# Side-chain changes in a minibinder against Immunity protein 42

A tryptophan, set just after two prolines in a short helical stretch, was the most distinctive residue of the site on Immunity protein 42 from Enterobacterales. The site also took in several strands bearing aliphatic side chains, the target's N-terminal segment and nearby loops. The binder was a helical minibinder of 66 residues. All structures and outcomes described here were computed by a model, and none was measured.

Target sequence: MVIMVFGDPNNFAILMELVPPWSLEDNYKNGLFHFIIDGKLFPDSAGVATLSGDVSCLSEDNALLSPLEDSILFSLDKIEAFSTMLRAMLPTLLDPNVDVPDDFETNYSYQASTYNLEDNACYVFAVSSGDEIRILGAKTSYLSGNDIDGYKWINCEHLDVAEVILQKEEVHKIVNEIKMQFTLINKL

Starting binder sequence: SSKSASFISKMSEEELQDFLSDSKDKIKDIEDKEDRIEKMQEIMEENGGEPDYTNAFALVILAMNQ

Structure prediction before any mutation:
Amino acid sequence: MVIMVFGDPNNFAILMELVPPWSLEDNYKNGLFHFIIDGKLFPDSAGVATLSGDVSCLSEDNALLSPLEDSILFSLDKIEAFSTMLRAMLPTLLDPNVDVPDDFETNYSYQASTYNLEDNACYVFAVSSGDEIRILGAKTSYLSGNDIDGYKWINCEHLDVAEVILQKEEVHKIVNEIKMQFTLINKL
Amino acid sequence: SSKSASFISKMSEEELQDFLSDSKDKIKDIEDKEDRIEKMQEIMEENGGEPDYTNAFALVILAMNQ
Repeated sequence: MVIMVFGDPNNFAILMELVPPWSLEDNYKNGLFHFIIDGKLFPDSAGVATLSGDVSCLSEDNALLSPLEDSILFSLDKIEAFSTMLRAMLPTLLDPNVDVPDDFETNYSYQASTYNLEDNACYVFAVSSGDEIRILGAKTSYLSGNDIDGYKWINCEHLDVAEVILQKEEVHKIVNEIKMQFTLINKL
Repeated sequence: SSKSASFISKMSEEELQDFLSDSKDKIKDIEDKEDRIEKMQEIMEENGGEPDYTNAFALVILAMNQ
């Protein structure tokens, strides 16, 4: 029909659209996959997503469906909350010089972002308080360079964190609609 | 096909990038959010798409992130 937008792009939404000309093999369905958080797009540019990969990330363990109850992270300043959750998962991303202990255990409990997002240096985390969920997203790095000299990732000096707070039930509905739509896409 | 509803779903990657770039040029100087969305609805109709408001809004977001 048109681009498939699930949710409210003024608040929280997921954009998922099959684009058949982008498929290179019969068993892959490629298209657009983005989170929209407070009108900001993650990833910020239109690129090819392997839709099965992104939908597989929206498992019952994903923080959009199973956000941990954490009143401290729910109320904390959005940049500080995002940085705390990112540090729990990828400590060297914020500070390449940090000494990571040998016994460090990666914490994926807050992770909401999917493969297409993280492949483009976009991370999204979620926590809950009661019936509400807080969703925080930011691009942490950008590509610098050109086709001749090559590209490298440069860490952003200041995070521009997008934030929304909404009902857990609304996010469950959005994610379930994505999963239902993907079963239809996968039959094509 | 009469059921081919999304004009985006027919585009190559290059065609999508060209479409988004051209669309951005048409909307970037429109300051009012609703006027941007209305302009995108016109662009969608010109490309054979149904001018759904939510999809036009998503396309504005995509184009402005070009």

Each variant was made from, and compared with, the working design, meaning the best binder up to that point.

## The polar contacts and the tryptophan edge

K33S shortened a lysine in binder helix 3 that formed a hydrogen bond with target Asn10. The change was predicted to be harmful and was dropped. Ser33 made no consistent contact with the target, probably because it was too short to reach the asparagine.

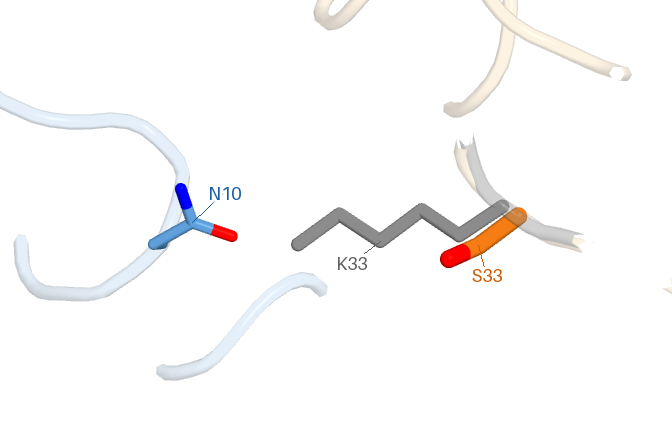
K33S is shown with target Asn10, with the old side chain in gray, the new one in orange and the target residue in blue. Only one of the repeated predictions is pictured each time, with dashes for its possible hydrogen bonds; the text counts only contacts that most of the models share.

S9V+M11Q+L16E+L62Y altered several parts of the binder. Ser9 lay lightly against target residues Glu17 to Pro21, Met11 made a backbone hydrogen bond to target Trp22, Leu16 rested on target Trp22 and Leu32, and Leu62 sat against target Leu15, His34 and Leu41. Computed binding went down sharply, and the variant was discarded. The model could not place this binder with confidence, so its contacts were unknown. A charge at position 16 or a bulky ring at 62 could have disrupted nonpolar packing, but no single change could be blamed.

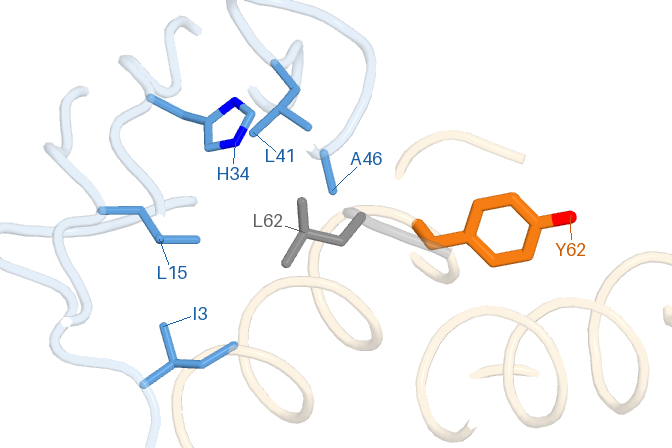
L62Y is shown with target Ile3, Leu15, His34, Leu41 and Ala46, with the variant laid onto the earlier design's pose.

K10Y put an aromatic ring in binder helix 1, where Lys10 only grazed target Pro21. This variant scored below the working design and was not kept. Tyr10 remained just as marginal to the proline, while binder Ile8 gained a contact with target Glu17. These contacts did not explain the decline.

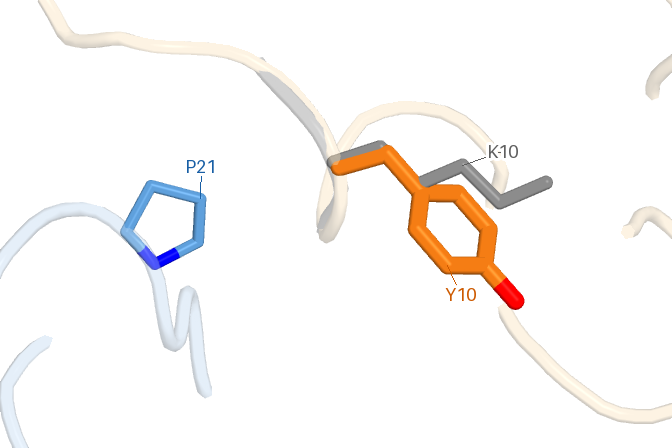
K10Y is shown beside target Pro21.

S6K, also in helix 1, replaced a serine that touched target Val2 and hydrogen-bonded to target Glu17. By the model, the variant was less likely to bind, so the starting sequence remained the working design. Lys6 kept the valine contact but lost the hydrogen bond, which may account for the result. Although lysine can pair with glutamate, no salt bridge appeared in its place.

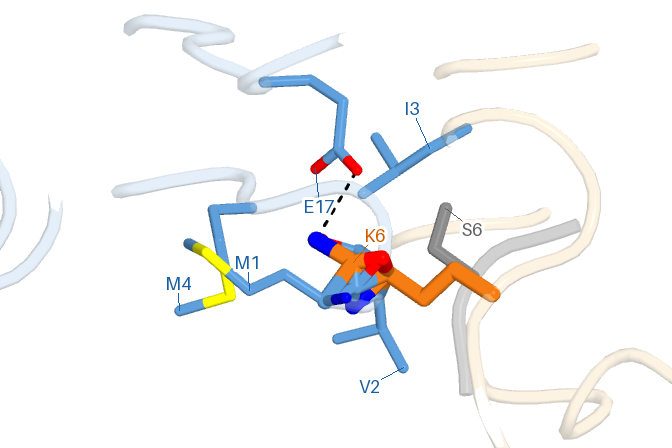
S6K is shown with target Met1, Val2, Ile3, Met4 and Glu17.

## Helix 4 and the binder's loops

D22E+T54D+F57H+Q66A combined changes at and away from the interface. In binder helix 4, Thr54 lay against target Val5 and Pro9, and Phe57 against target Pro9 and Asn10. Binder Asp22 and Gln66 had no regular partner on the target. Computed binding went up, and the variant became the working design. His57 kept both of the phenylalanine's contacts, Asp54 only brushed the threonine's former partners, and Glu22 and Ala66 stayed out of contact. More polar residues may have suited this target loop, but the contacts showed no clear cause, and the gain belonged to the set as a whole.

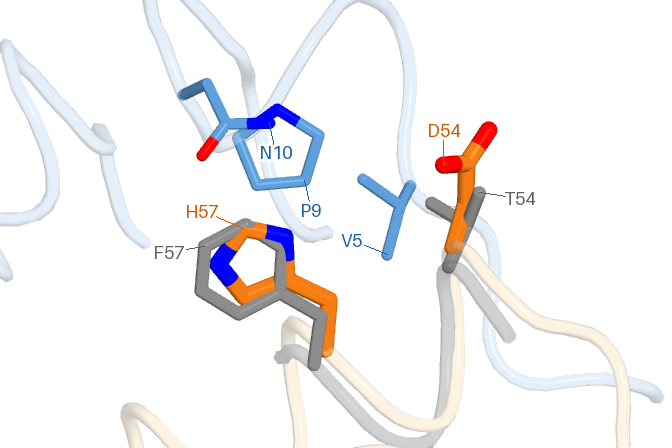
F57H and T54D are shown with target Val5, Pro9 and Asn10.

S12V changed the loop between binder helices 1 and 2, where Ser12 made glancing contact with target Trp22. The variant scored far below the working design and was set aside. Val12 skimmed target Pro21 and Trp22, a difference too small to explain the loss. Serine often caps the start of a helix, so valine may have disturbed the binder's own shape beside the tryptophan.

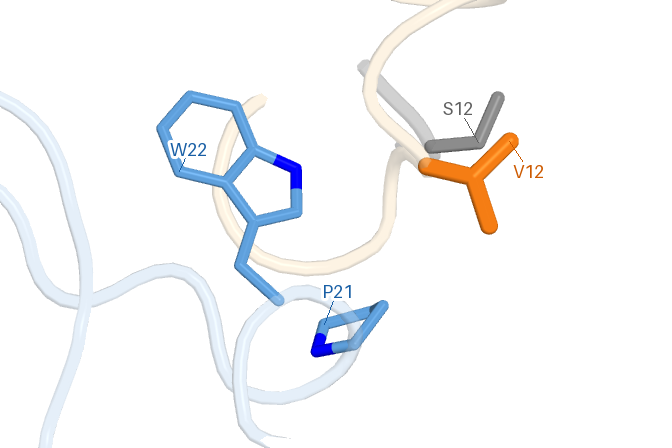
S12V is shown beside target Pro21 and Trp22.

I61V removed one carbon from a helix 4 isoleucine seated against target Ile36 and Leu41. It was predicted to be very harmful, and the isoleucine stayed. Val61 still met Leu41 but no longer reached Ile36, suggesting that this hydrophobic patch needed a side chain long enough to span both.

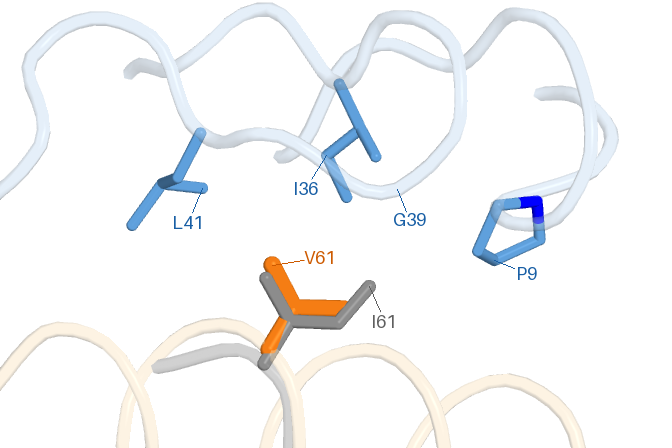
I61V is shown with target Pro9, Ile36, Gly39 and Leu41.

N65G removed the side chain of binder Asn65, which lay near the end of helix 4 against target Leu41 and Asp44. Computed binding went down, and the change was not adopted. Gly65 retained only a faint contact with Asp44. The lost packing was a likely cause, perhaps together with a looser helix end.

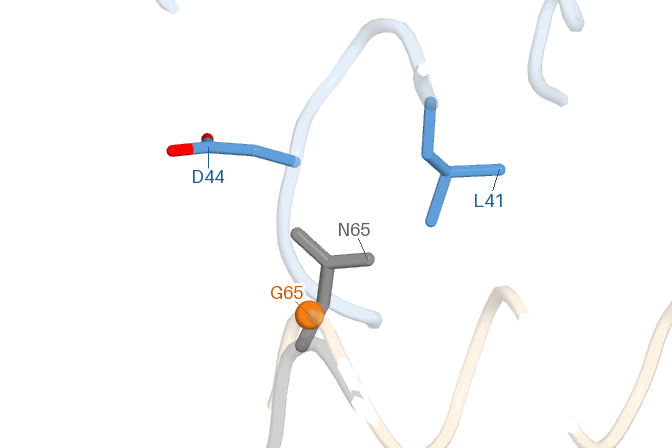
N65G is shown with target Leu41 and Asp44.

A58G placed a glycine further back in the same helix, where Ala58 lightly touched target Val5 and Leu15. The change was predicted to be helpful and entered the working design. Gly58 had the same faint contacts, and binder His57 lost its contact with target Asn10, so no new interaction accounted for the gain. Glycine usually destabilizes a helix, but removing the methyl group may have let this one settle more comfortably against the target.

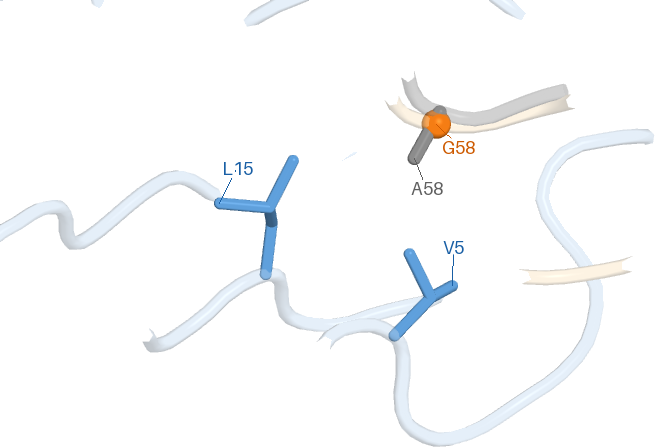
A58G is shown with target Val5 and Leu15.

N65M put a longer, nonpolar side chain in place of the binder asparagine that touched target Leu41 and Asp44. The model made this variant much less likely to bind, and it was dropped. Met65 kept both partners and also reached target Ser45 and Ala46, but binder Leu62 lost its packing against target Leu15 and His34. The added contacts with the loop apparently came at the expense of more valuable ones with the strands.

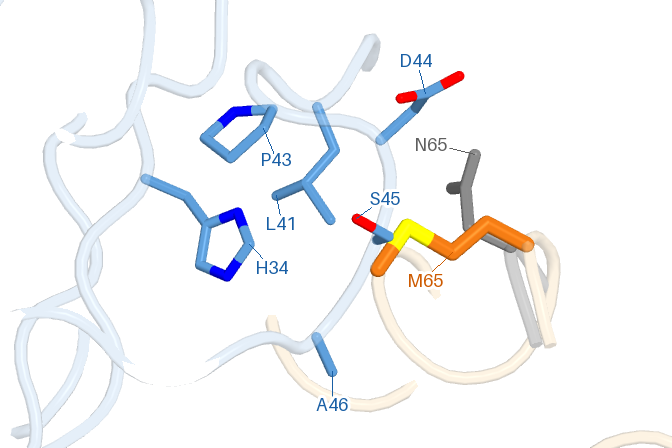
N65M is shown with target His34, Leu41, Pro43, Asp44, Ser45 and Ala46.

S2N altered the binder's N-terminal loop, where Ser2 had no lasting contact with the target. The change was predicted to be harmless but brought no gain, so the serine was retained. Asn2 was equally unengaged, as might be expected outside the interface.

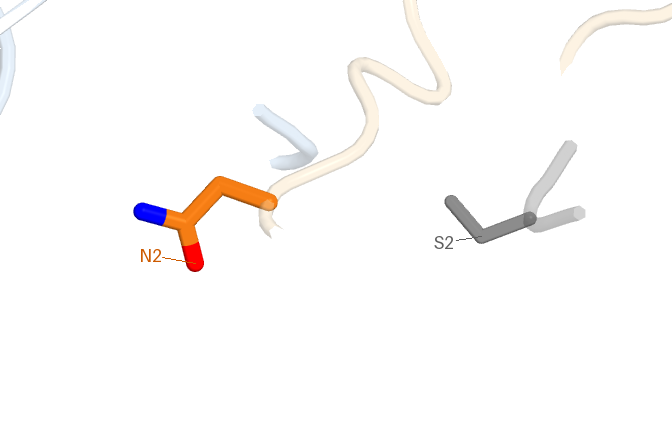
S2N is shown with the old binder laid onto the new pose and no target residue close enough to be drawn.

I61L exchanged the helix 4 isoleucine, which now contacted target Ile36, Gly39 and Leu41, for its isomer. The variant scored above the working design and replaced it. Leu61 kept the same partners. Elsewhere, binder Asp54 settled onto target Val5 and Pro9, binder His57 regained target Asn10, and binder Asn65 lost target Leu41. Leucine branches further from the backbone and favors helices, so it may have improved the seating of helix 4 while preserving the reach that valine lacked.

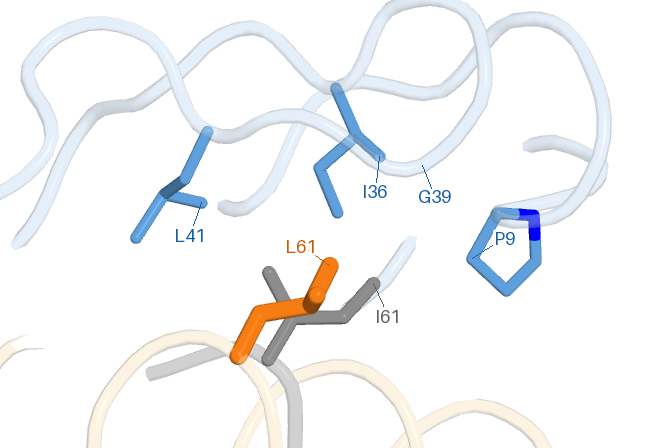
I61L is shown with target Pro9, Ile36, Gly39 and Leu41.

## The target's N-terminal segment and strand surface

A5R+K10T+L61A+N65Y changed binder helices 1 and 4 together. Ala5 rested on target Met4, Lys10 grazed target Pro21, Leu61 covered target Ile36, Gly39 and Leu41, and Asn65 touched target Asp44. Computed binding fell steeply, and none of the changes was kept. Arg5 had no stable contact, Thr10 remained marginal, Ala61 held only target Leu41, and Tyr65 met target Leu41 and Asp44. Binder Glu50 also lost target Met1. The shortened reach at position 61 recalled I61V, although its share of this loss could not be separated.

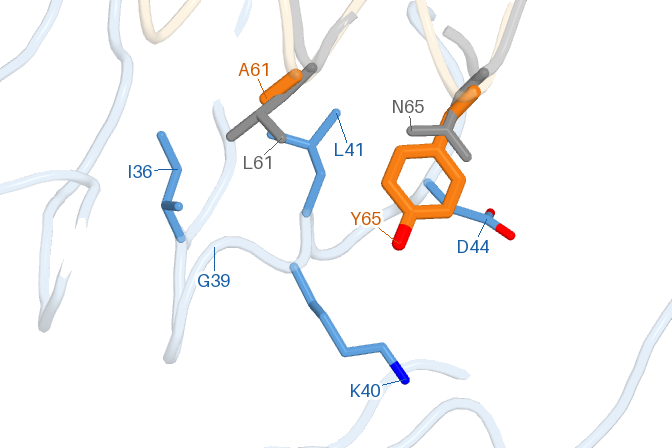
N65Y and L61A are shown with target Ile36, Gly39, Lys40, Leu41 and Asp44.

I8R introduced a positive charge into binder helix 1, where Ile8 lay at the fringe of target Glu17, Val19 and Leu32. The variant scored about level with the working design and was not carried forward. Arg8 lay against target Met4 and Glu17 and formed a salt bridge with the latter, while binder Ser6 gained contact with target Val2. The cost of desolvating and ordering the arginine may have offset these additions.

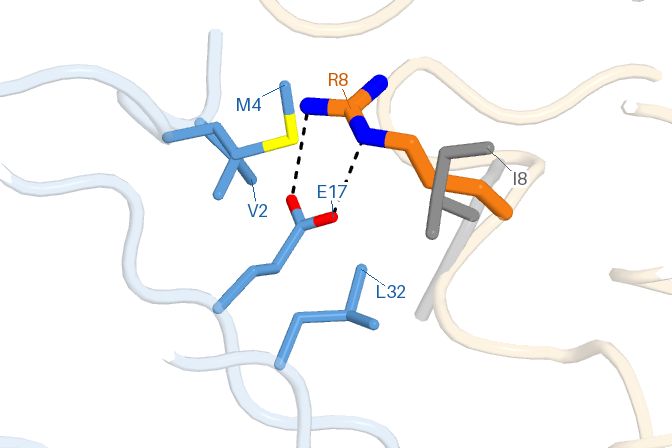
I8R is shown with target Val2, Met4, Glu17 and Leu32.

L16F enlarged the leucine in binder helix 2 that rested on target Trp22 and Leu32. By the model, the variant was about as likely to bind as before, and the leucine stayed. Phe16 had the same partners, suggesting that this surface accepted either hydrophobic side chain and gained little from a ring.

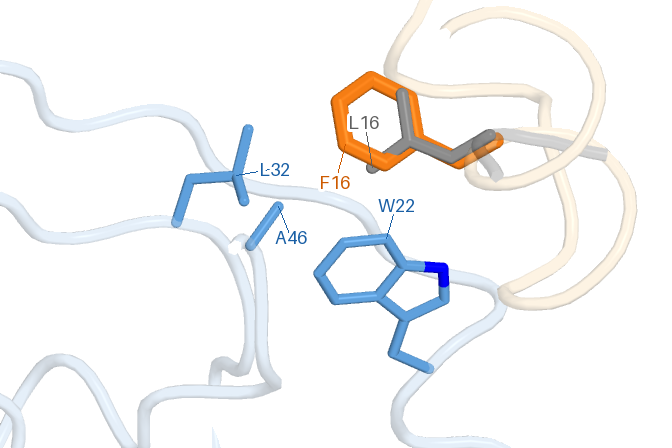
L16F is shown with target Trp22, Leu32 and Ala46.

D54T restored the starting residue at a helix 4 position where Asp54 contacted target Val5 and Pro9. Computed binding was essentially unchanged, and the aspartate was retained. Thr54 made the same contacts, while binder His57 lost target Asn10. A negative charge at position 54 therefore seemed unnecessary, at least in this version of the binder.

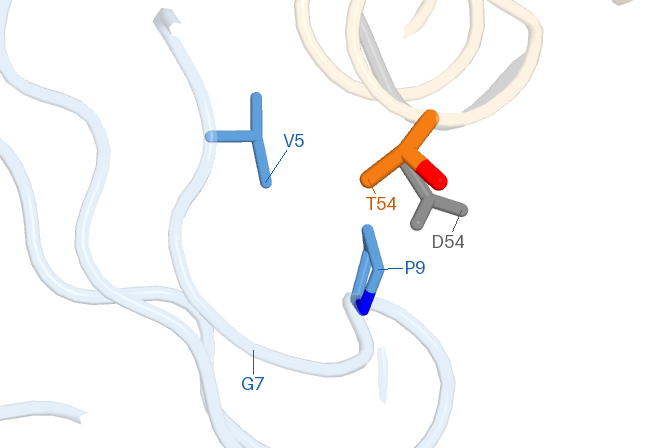
D54T is shown with target Val5, Gly7 and Pro9.

K3F+N55I+G58V+N65R altered the binder's N-terminal loop and helix 4. Lys3 touched target Val2, while Asn55 lay against target Met4 and hydrogen-bonded to the backbone of target Val2, Met4 and Val5. Gly58 skimmed target Met4, Val5 and Leu15, and Asn65 contacted target Asp44. The combination was predicted to be very harmful and was discarded.

Phe3 reached target Val2, Ile185 and Leu188, Val58 pressed against target Val5, Pro9, Leu15 and Ile36, and Arg65 formed a salt bridge with target Asp44. However, Ile55 kept only the Met4 contact, binder Leu59 lost target Met4, and binder Leu62 lost target Leu15 and His34. The missing backbone hydrogen bonds and added bulk beneath helix 4 were plausible causes, though neither was isolated.

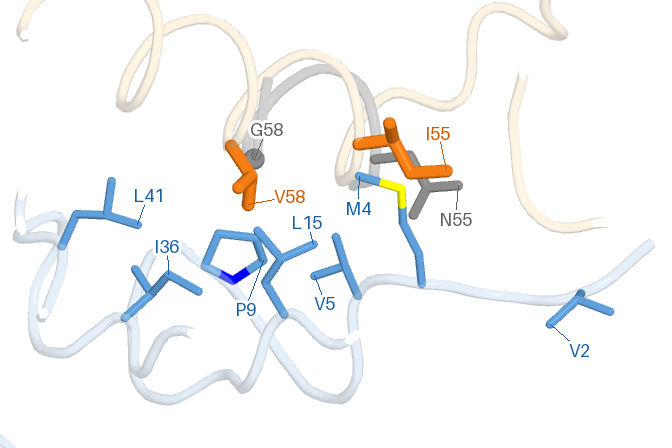
N55I and G58V are shown with target Val2, Met4, Val5, Pro9, Leu15, Ile36 and Leu41.

## The interface as a whole

The best design was the one produced by I61L, and it differed from the start by D22E+T54D+F57H+A58G+I61L+Q66A. It scored far above the starting binder, and its interface was predicted with confidence.

Final binder sequence: SSKSASFISKMSEEELQDFLSESKDKIKDIEDKEDRIEKMQEIMEENGGEPDYDNAHGLVLLAMNA

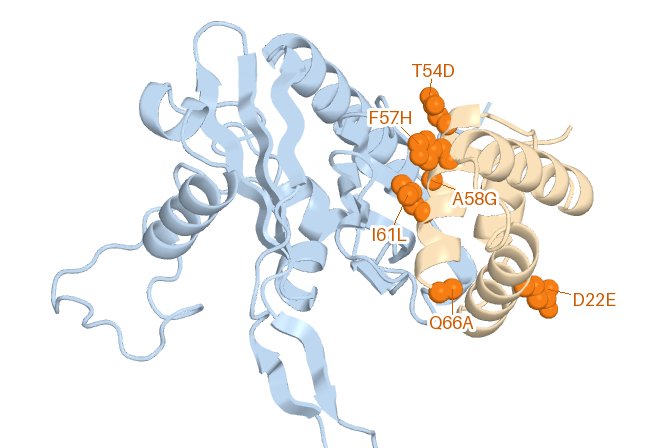
The whole final complex is shown with the target in pale blue, the binder in pale orange and the side chains that differ from the start as orange spheres.

The predictions favored a close fit of binder helix 4 against the target's strands. Position 61 needed a hydrophobic side chain that reached both target Ile36 and Leu41, with leucine ahead of isoleucine and valine far behind. Glycine was preferred to alanine at 58, and asparagine to glycine or methionine at 65. Binder Leu62 covered target Leu15, His34, Leu41 and Ala46, and variants that loosened its hold fared much worse. Binder Asn55 bonded to the target's N-terminal backbone and His57 lay on target Pro9 and Asn10, though neither was changed alone. Position 54 accepted aspartate or threonine.

Elsewhere on the binder, the predictions favored leucine or phenylalanine at 16 against target Trp22, serine at 6 and 12, lysine at 10, and lysine at 33 within reach of target Asn10. They argued against shortening position 61, placing valine in the loop beside the tryptophan, or giving up existing hydrogen bonds. Extra contacts and salt bridges did not reliably raise computed binding, and were best avoided where they disturbed the packing of helix 4.